# Substitutions in a minibinder directed at a bacterial ferredoxin

A leucine lying exposed on a helix marks the site addressed on this target, a bacterial ferredoxin. Other aliphatic side chains lie near it, bordered by charged residues and a glycine-containing loop. The binder is a helical minibinder of 92 residues. Every structure and effect on binding described here is computed, and none is measured.

Target sequence: MAHHTSRHGMDDQMADAIAVVNECHDTCLTTISYCLEHGGEHAKAEHIRLMLDCVDICRTAAAFMLRDSALEGRVCAVCAEVCDACAADCERFTGDERMQACAEVCRRCAESCRQMAASAA

Starting binder sequence: SRREQRRREEEAMTDDELDEQIAVGEGVAIKFIDTLYERALAAKQPGSRRDKRRNRQRTRRYRRIVRGARRFVAALRRVRDRRRRTGKSVTA

Folding the sequences together gives this model.
């Protein structure tokens, strides 16, 4: 901590989580378009399905956090799991900078979501 | 070529893979067609220039996804329809 921690530190953590979750949502959405245009392994059903799950859970997690929902911690825990799985799947595309960039965003999102889930526990 | 490689990949899919891939692509198209309809209704509402610009940008993004999904499905349907007409199956 560069400065004193306040009780509003949770609000800063939540704002950061919402920002990265929205970034992950947007990144996965555009990456689906890229994958379908690319075809082949990029367009495999299991991969696209996981990308869609990531888009949906990120939207949901952001909405729950914005409403300060009592269940936001549980939703963030699921979001972290989905984002980690999505990242691992995207990382399989070695040499594809677009897919590696998507994985990086998903990894950052999963970490923020884990922190939110831990804080709510 | 990438197009030729993609065609070979499509022709090599099993019948079950074709069905699963078609269903996923159809699901992508349906999901974002509904989103486009909602954006079209929203575009008729009063709003700031910034709001209208954001709506147009999002609409362009969703149209690209729908177009890509439809092209993906169409290619696979051509393979599946041909197999159904000729009675040829590709199984695991």
């Amino acid at each position: 901590m560069a400065h004193h921690t306040s009780r509003h530190g949770m609000d800063d953590q939540m704002a950061d989580a919402i920002a990265v979750v929205n970034e992950c949502h947007d990144t996965c959405l555009t990456t689906i378009s890229y994958c379908l245009e690319h075809g082949g392994e990029h367009a495999k059903a299991e991969h696209i399905r996981l990308m869609l799950d990531c888009v949906d859970i990120c939207r949901t997690a952001a909405a729950f956090m914005l409403r300060d929902s009592a269940l936001e911690g549980r939703v963030c825990a699921v979001c972290a799991e989905v984002c980690d799985a999505c990242a691992a799947d995207c990382e399989r595309f070695t040499g594809d900078e677009r897919m590696q960039a998507c994985a990086e965003v998903c990894r950052r999102c999963a970490e923020s979501c884990r922190q939110m889930a831990a804080s709510a526990a | 070529s990438r197009r030729e490689q993609r065609r070979r990949e499509e022709e090599a899919m099993t019948d079950d893979e074709l069905d699963e891939q078609i269903a996923v692509g159809e699901g992508v198209a349906i999901k974002f067609i509904d989103t486009l309809y909602e954006r079209a209704l929203a575009a008729k509402q009063p709003g700031s220039r910034r709001d209208k610009r954001r709506n147009r940008q999002r609409t362009r993004r969703y149209r690209r996804i729908v177009r890509g999904a439809r092209r993906f499905v169409a290619a696979l349907r051509r393979v599946r329809d041909r197999r159904r007409r000729t009675g040829k199956s590709v199984t695991a």

In the starting model, binder helices 2 and 3 meet over that leucine, target L29. Helix 2 also runs along the target from A43 to D56, while helix 1 reaches target E37 and H38. Each design makes one substitution in the running best, which is initially the starting binder.

Design 1. Q21→N shortens a glutamine in binder helix 2 that rests against target K44 and A45 and hydrogen-bonds to the backbone of A43 and A45. Predicted binding is much stronger, and this design becomes the running best. Asparagine keeps all but the A43 bond. Elsewhere, binder E9 and E10 gain backbone hydrogen bonds to target E41 and G40, while binder R2 loses its bond to H38 and binder F72 leaves L36. The shorter amide may let helix 1 settle closer to the target loop.

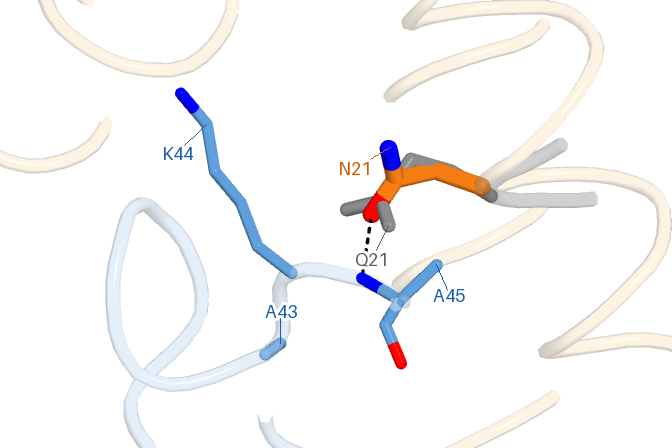
Q21→N beside target A43, K44 and A45, with the old side chain gray, the new one orange and target residues blue. Each close-up shows one of several predicted models, with close polar atoms joined by dashes; a bond that most other predictions lack is treated as absent in the text.

Design 2. In helix 2, E20→D alters a glutamate that lies against target A45 and forms a salt bridge with R49. Predicted binding weakens. Aspartate retains the salt bridge but not the A45 contact, suggesting that the extra methylene of glutamate supplies useful packing.

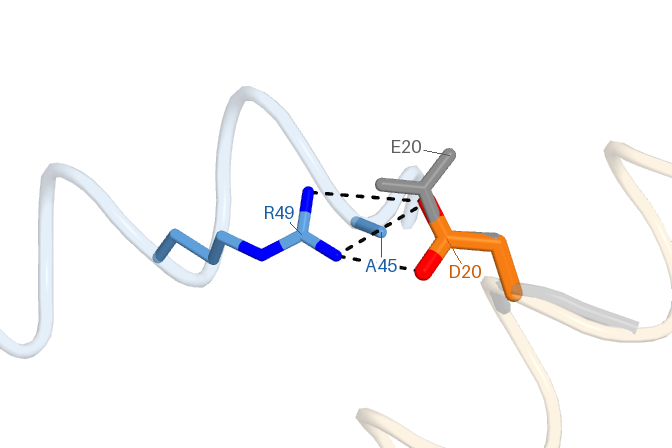
E20→D with target A45 and R49.

Design 3. F32→Q places an amide where a helix 2 phenyl ring covers target L29 and L52. The result is much weaker predicted binding. No reliable bound arrangement emerges, so new contacts cannot be assigned. A polar side chain is probably a poor partner for the two leucines.

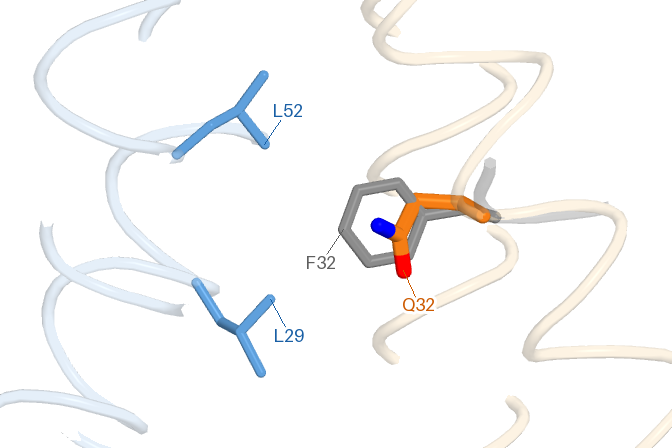
F32→Q near target L29 and L52, with the variant superimposed on the earlier pose.

Design 4. Binder E9, in helix 1, touches target G40 and E41 and hydrogen-bonds to the E41 backbone. With E9→P, predicted binding is far weaker, and the binder cannot be placed with confidence. Proline lacks a backbone amide hydrogen and may distort the helix where it meets the target loop.

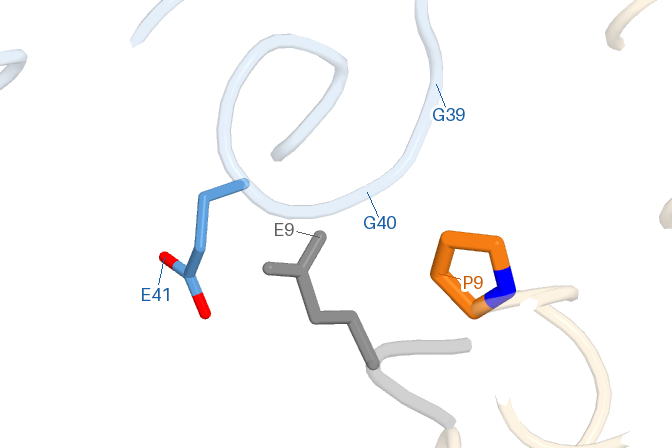
E9→P with target G39, G40 and E41.

Design 5. R2→L replaces an arginine near the start of helix 1 that leans on target H38. Predicted binding is essentially unchanged, and the substitution is not retained. Leucine only grazes H38, while binder R6 comes into contact with it and may make up the difference.

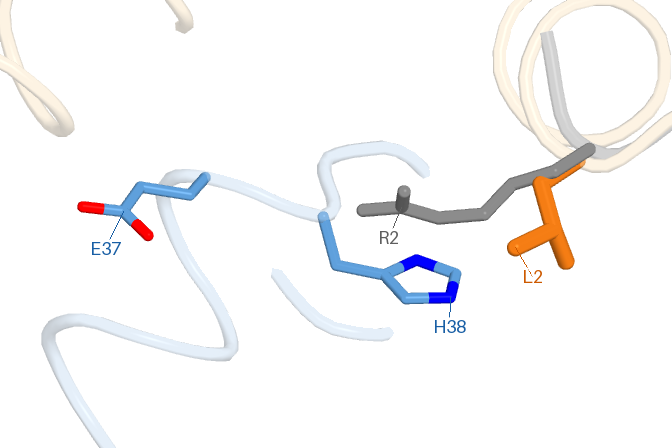
R2→L with target E37 and H38.

Design 6. N21→V exchanges the asparagine that contacts target K44 and A45, and bonds to the A45 backbone, for a branched hydrocarbon. Binding is predicted to be much weaker, with no dependable model of the complex. Unlike glutamine and asparagine, valine cannot form a side-chain hydrogen bond, which plausibly removes an anchor.

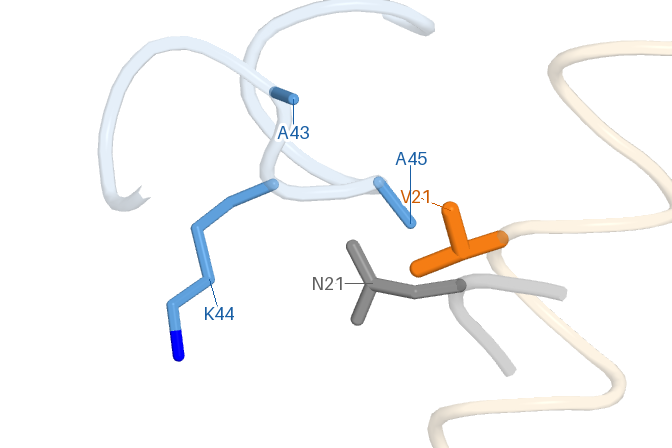
N21→V with target A43, K44 and A45.

Design 7. K31→T removes a helix 2 lysine that lies across target L52 and pairs with D56. Predicted binding is weaker. Threonine still touches L52, but the salt bridge is gone and the binder shifts. Helix 1 loses contacts with target G39, G40 and E41, although others appear, including a salt bridge from binder E38 to target R59. The reach and charge of lysine probably help hold the binder in register.

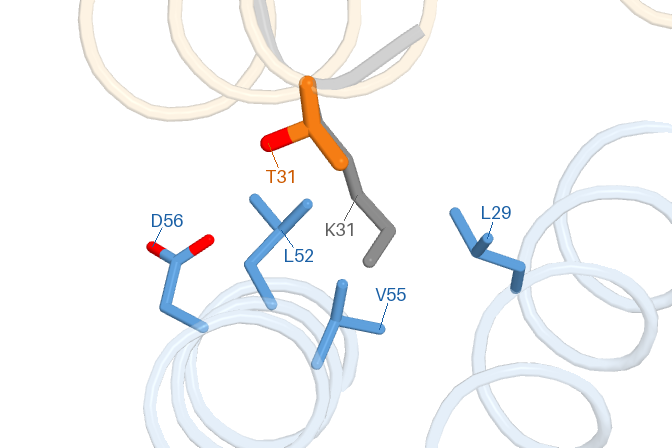
K31→T with target L29, L52, V55 and D56, the old binder superimposed on the new pose.

Design 8. F32→D substitutes a short acid for the ring that contacts target L29 and L52. Predicted binding weakens sharply, and the position of the binder is uncertain. Together with design 3, this suggests a need for nonpolar bulk here, and burying a carboxylate would add a desolvation cost.

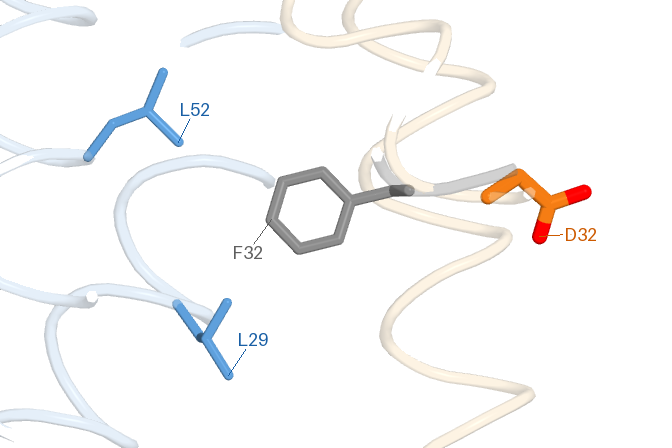
F32→D near target L29 and L52, with the variant superimposed on the earlier pose.

Design 9. E9→I puts a nonpolar side chain in place of the glutamate that meets target G40 and bonds to the E41 backbone. Predicted binding stays about level, and the running best keeps E9. Isoleucine touches G40 without the E41 bond; binder E10 also loses its contacts with G40, and binder F72 its contact with G39. Since glutamate is dispensable here, the effect of proline more likely arises from the backbone.

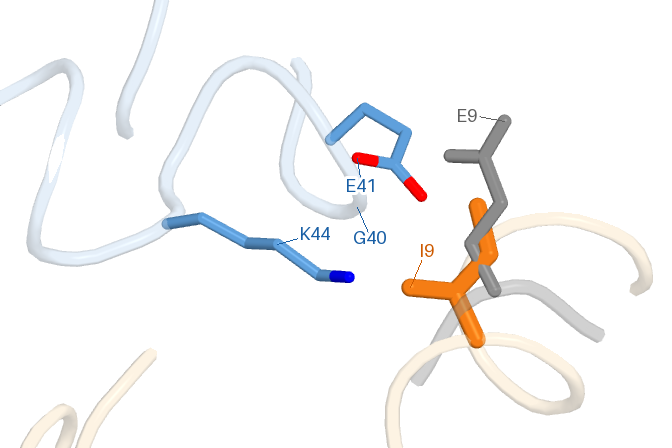
E9→I with target G40, E41 and K44.

Design 10. In helix 3, F72→K changes a ring that sits against target G39 and A43. This gives weaker predicted binding. Lysine finds no lasting partner, and the binder moves much as in design 7, losing helix 1 contacts at the loop while gaining others at target I32, V55 and R59. A flat ring seems better suited than a flexible cation to the surface formed by glycine and alanine.

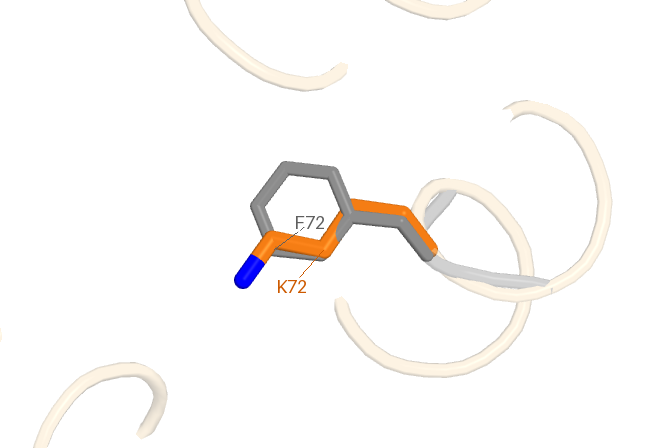
F72→K with the old binder superimposed on the new pose and no target residue near enough to draw.

Design 11. R58→L replaces a helix 3 arginine that has no persistent contact with the target. Predicted binding is stronger, and L58 joins N21 in the running best. Leucine only brushes target L29, but binder R54 gains a salt bridge to target D26 and binder R64 meets target S33. The benefit may therefore be largely indirect, through better seating of helix 3.

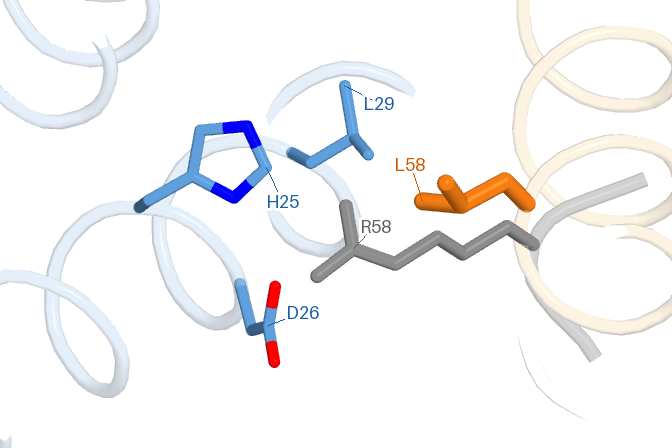
R58→L with target H25, D26 and L29.

Design 12. R61→A truncates a helix 3 arginine that pairs with target D26 and lies over L29 and T30. There is little change in predicted binding, and R61 stays. Alanine keeps only the L29 contact, and binder R64 loses its packing against target S33 and E37. The lost salt bridge may be redundant because binder R54 also engages D26.

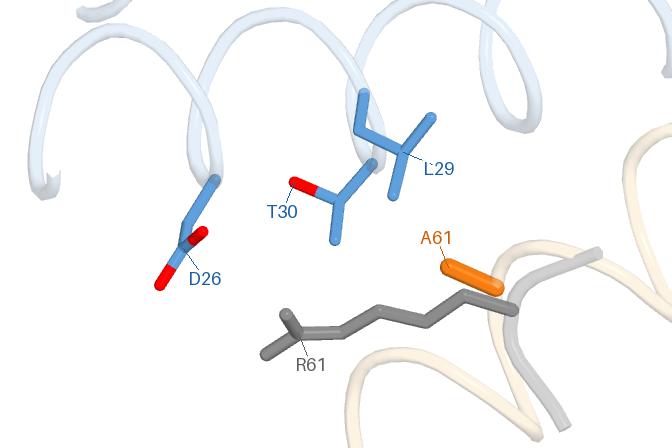
R61→A with target D26, L29 and T30.

Design 13. E10→Q neutralizes a helix 1 glutamate that touches target G40 and hydrogen-bonds to its backbone. Predicted binding is much weaker. Glutamine makes no stable contact, binder E9 loses its bond to target E41, and binder M13 and E17 disengage from target K44, although binder V24 gains target I48. Design 9 loses the G40 bond without penalty, so the wider loosening along the loop is the likelier cause.

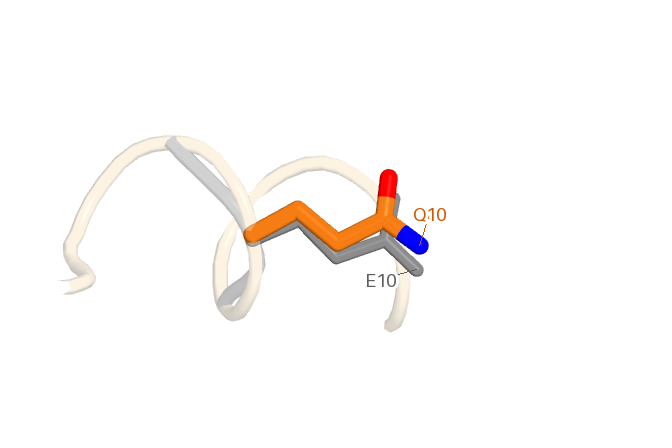
E10→Q with the old binder superimposed on the new pose and no target residue within drawing range.

Design 14. T35→E introduces an acid at a helix 2 position where threonine has no consistent target partner. Predicted binding strengthens, and the substitution is carried forward. Glutamate forms a salt bridge with target R59, apparently having the length and charge to extend the interface one helical turn beyond binder K31.

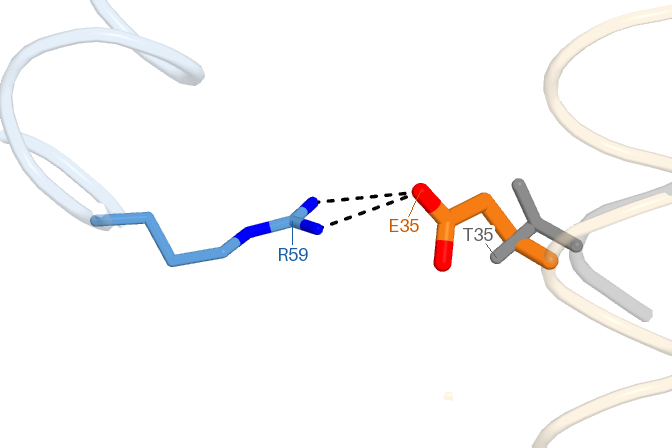
T35→E with target R59.

Design 15. R3→E reverses the charge of a helix 1 residue that makes no sustained contact with the target. Predicted binding is about the same, so the running best stands. Glutamate likewise finds no partner, consistent with a position outside the interface.

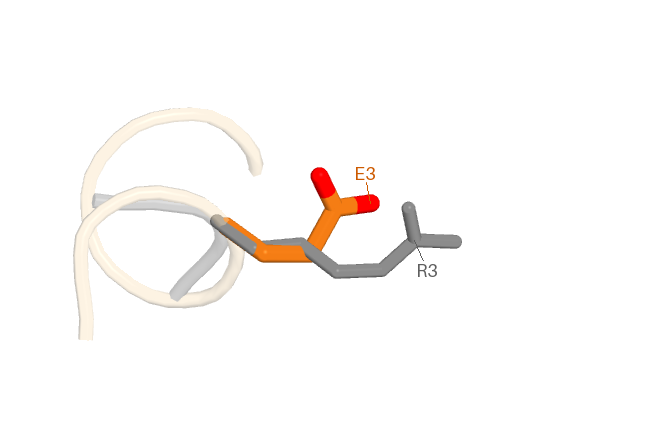
R3→E, with no target residue close enough to show.

Design 16. I30→Q places a polar side chain at a helix 2 position where isoleucine does not regularly touch the target. The substitution leaves predicted binding much as it is and is not kept. Glutamine does not engage the target either, probably because this position faces away from it.

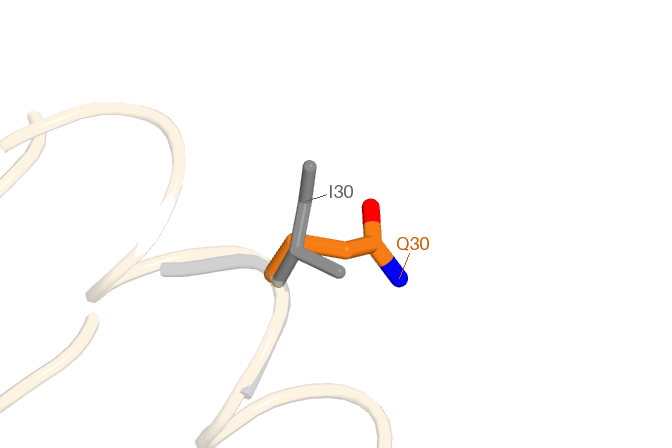
I30→Q, with no target residue near enough to appear.

The best design overall is design 14, which combines Q21→N, R58→L and T35→E. Its predicted binding is much stronger than that of the starting binder, and its interface is modelled with confidence.

Final binder sequence: SRREQRRREEEAMTDDELDENIAVGEGVAIKFIDELYERALAAKQPGSRRDKRRNRQLTRRYRRIVRGARRFVAALRRVRDRRRRTGKSVTA

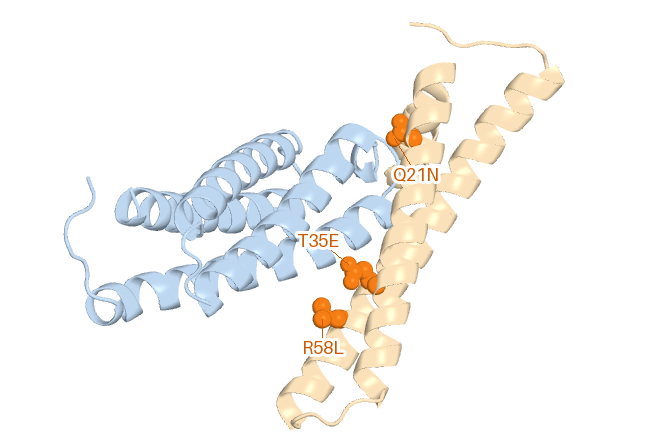
The final complex, with the target pale blue, the binder pale orange and side chains that differ from the start as orange spheres.

Against this target, the predictions favor nonpolar packing held in place by well-fitted polar contacts. Phenylalanine suits binder position 32, over target L29 and L52, and position 72, against target G39 and A43. Position 21 calls for an amide that bonds to the target A45 backbone, with asparagine preferred to glutamine, and position 10 for glutamate beside the target loop. Long charged side chains are favored along helix 2, where binder E20, K31 and E35 pair with target R49, D56 and R59, respectively. At position 58, on the edge of the interface, leucine is preferred to arginine.

The predictions argue against polar or charged replacements for the two rings, shorter side chains at 20 and 31, valine at 21, glutamine at 10 and proline at 9. Binder positions 2, 3, 30 and 61 tolerate the substitutions tried, as position 9 tolerates isoleucine, so a contact seen in a model is not always one on which predicted binding depends.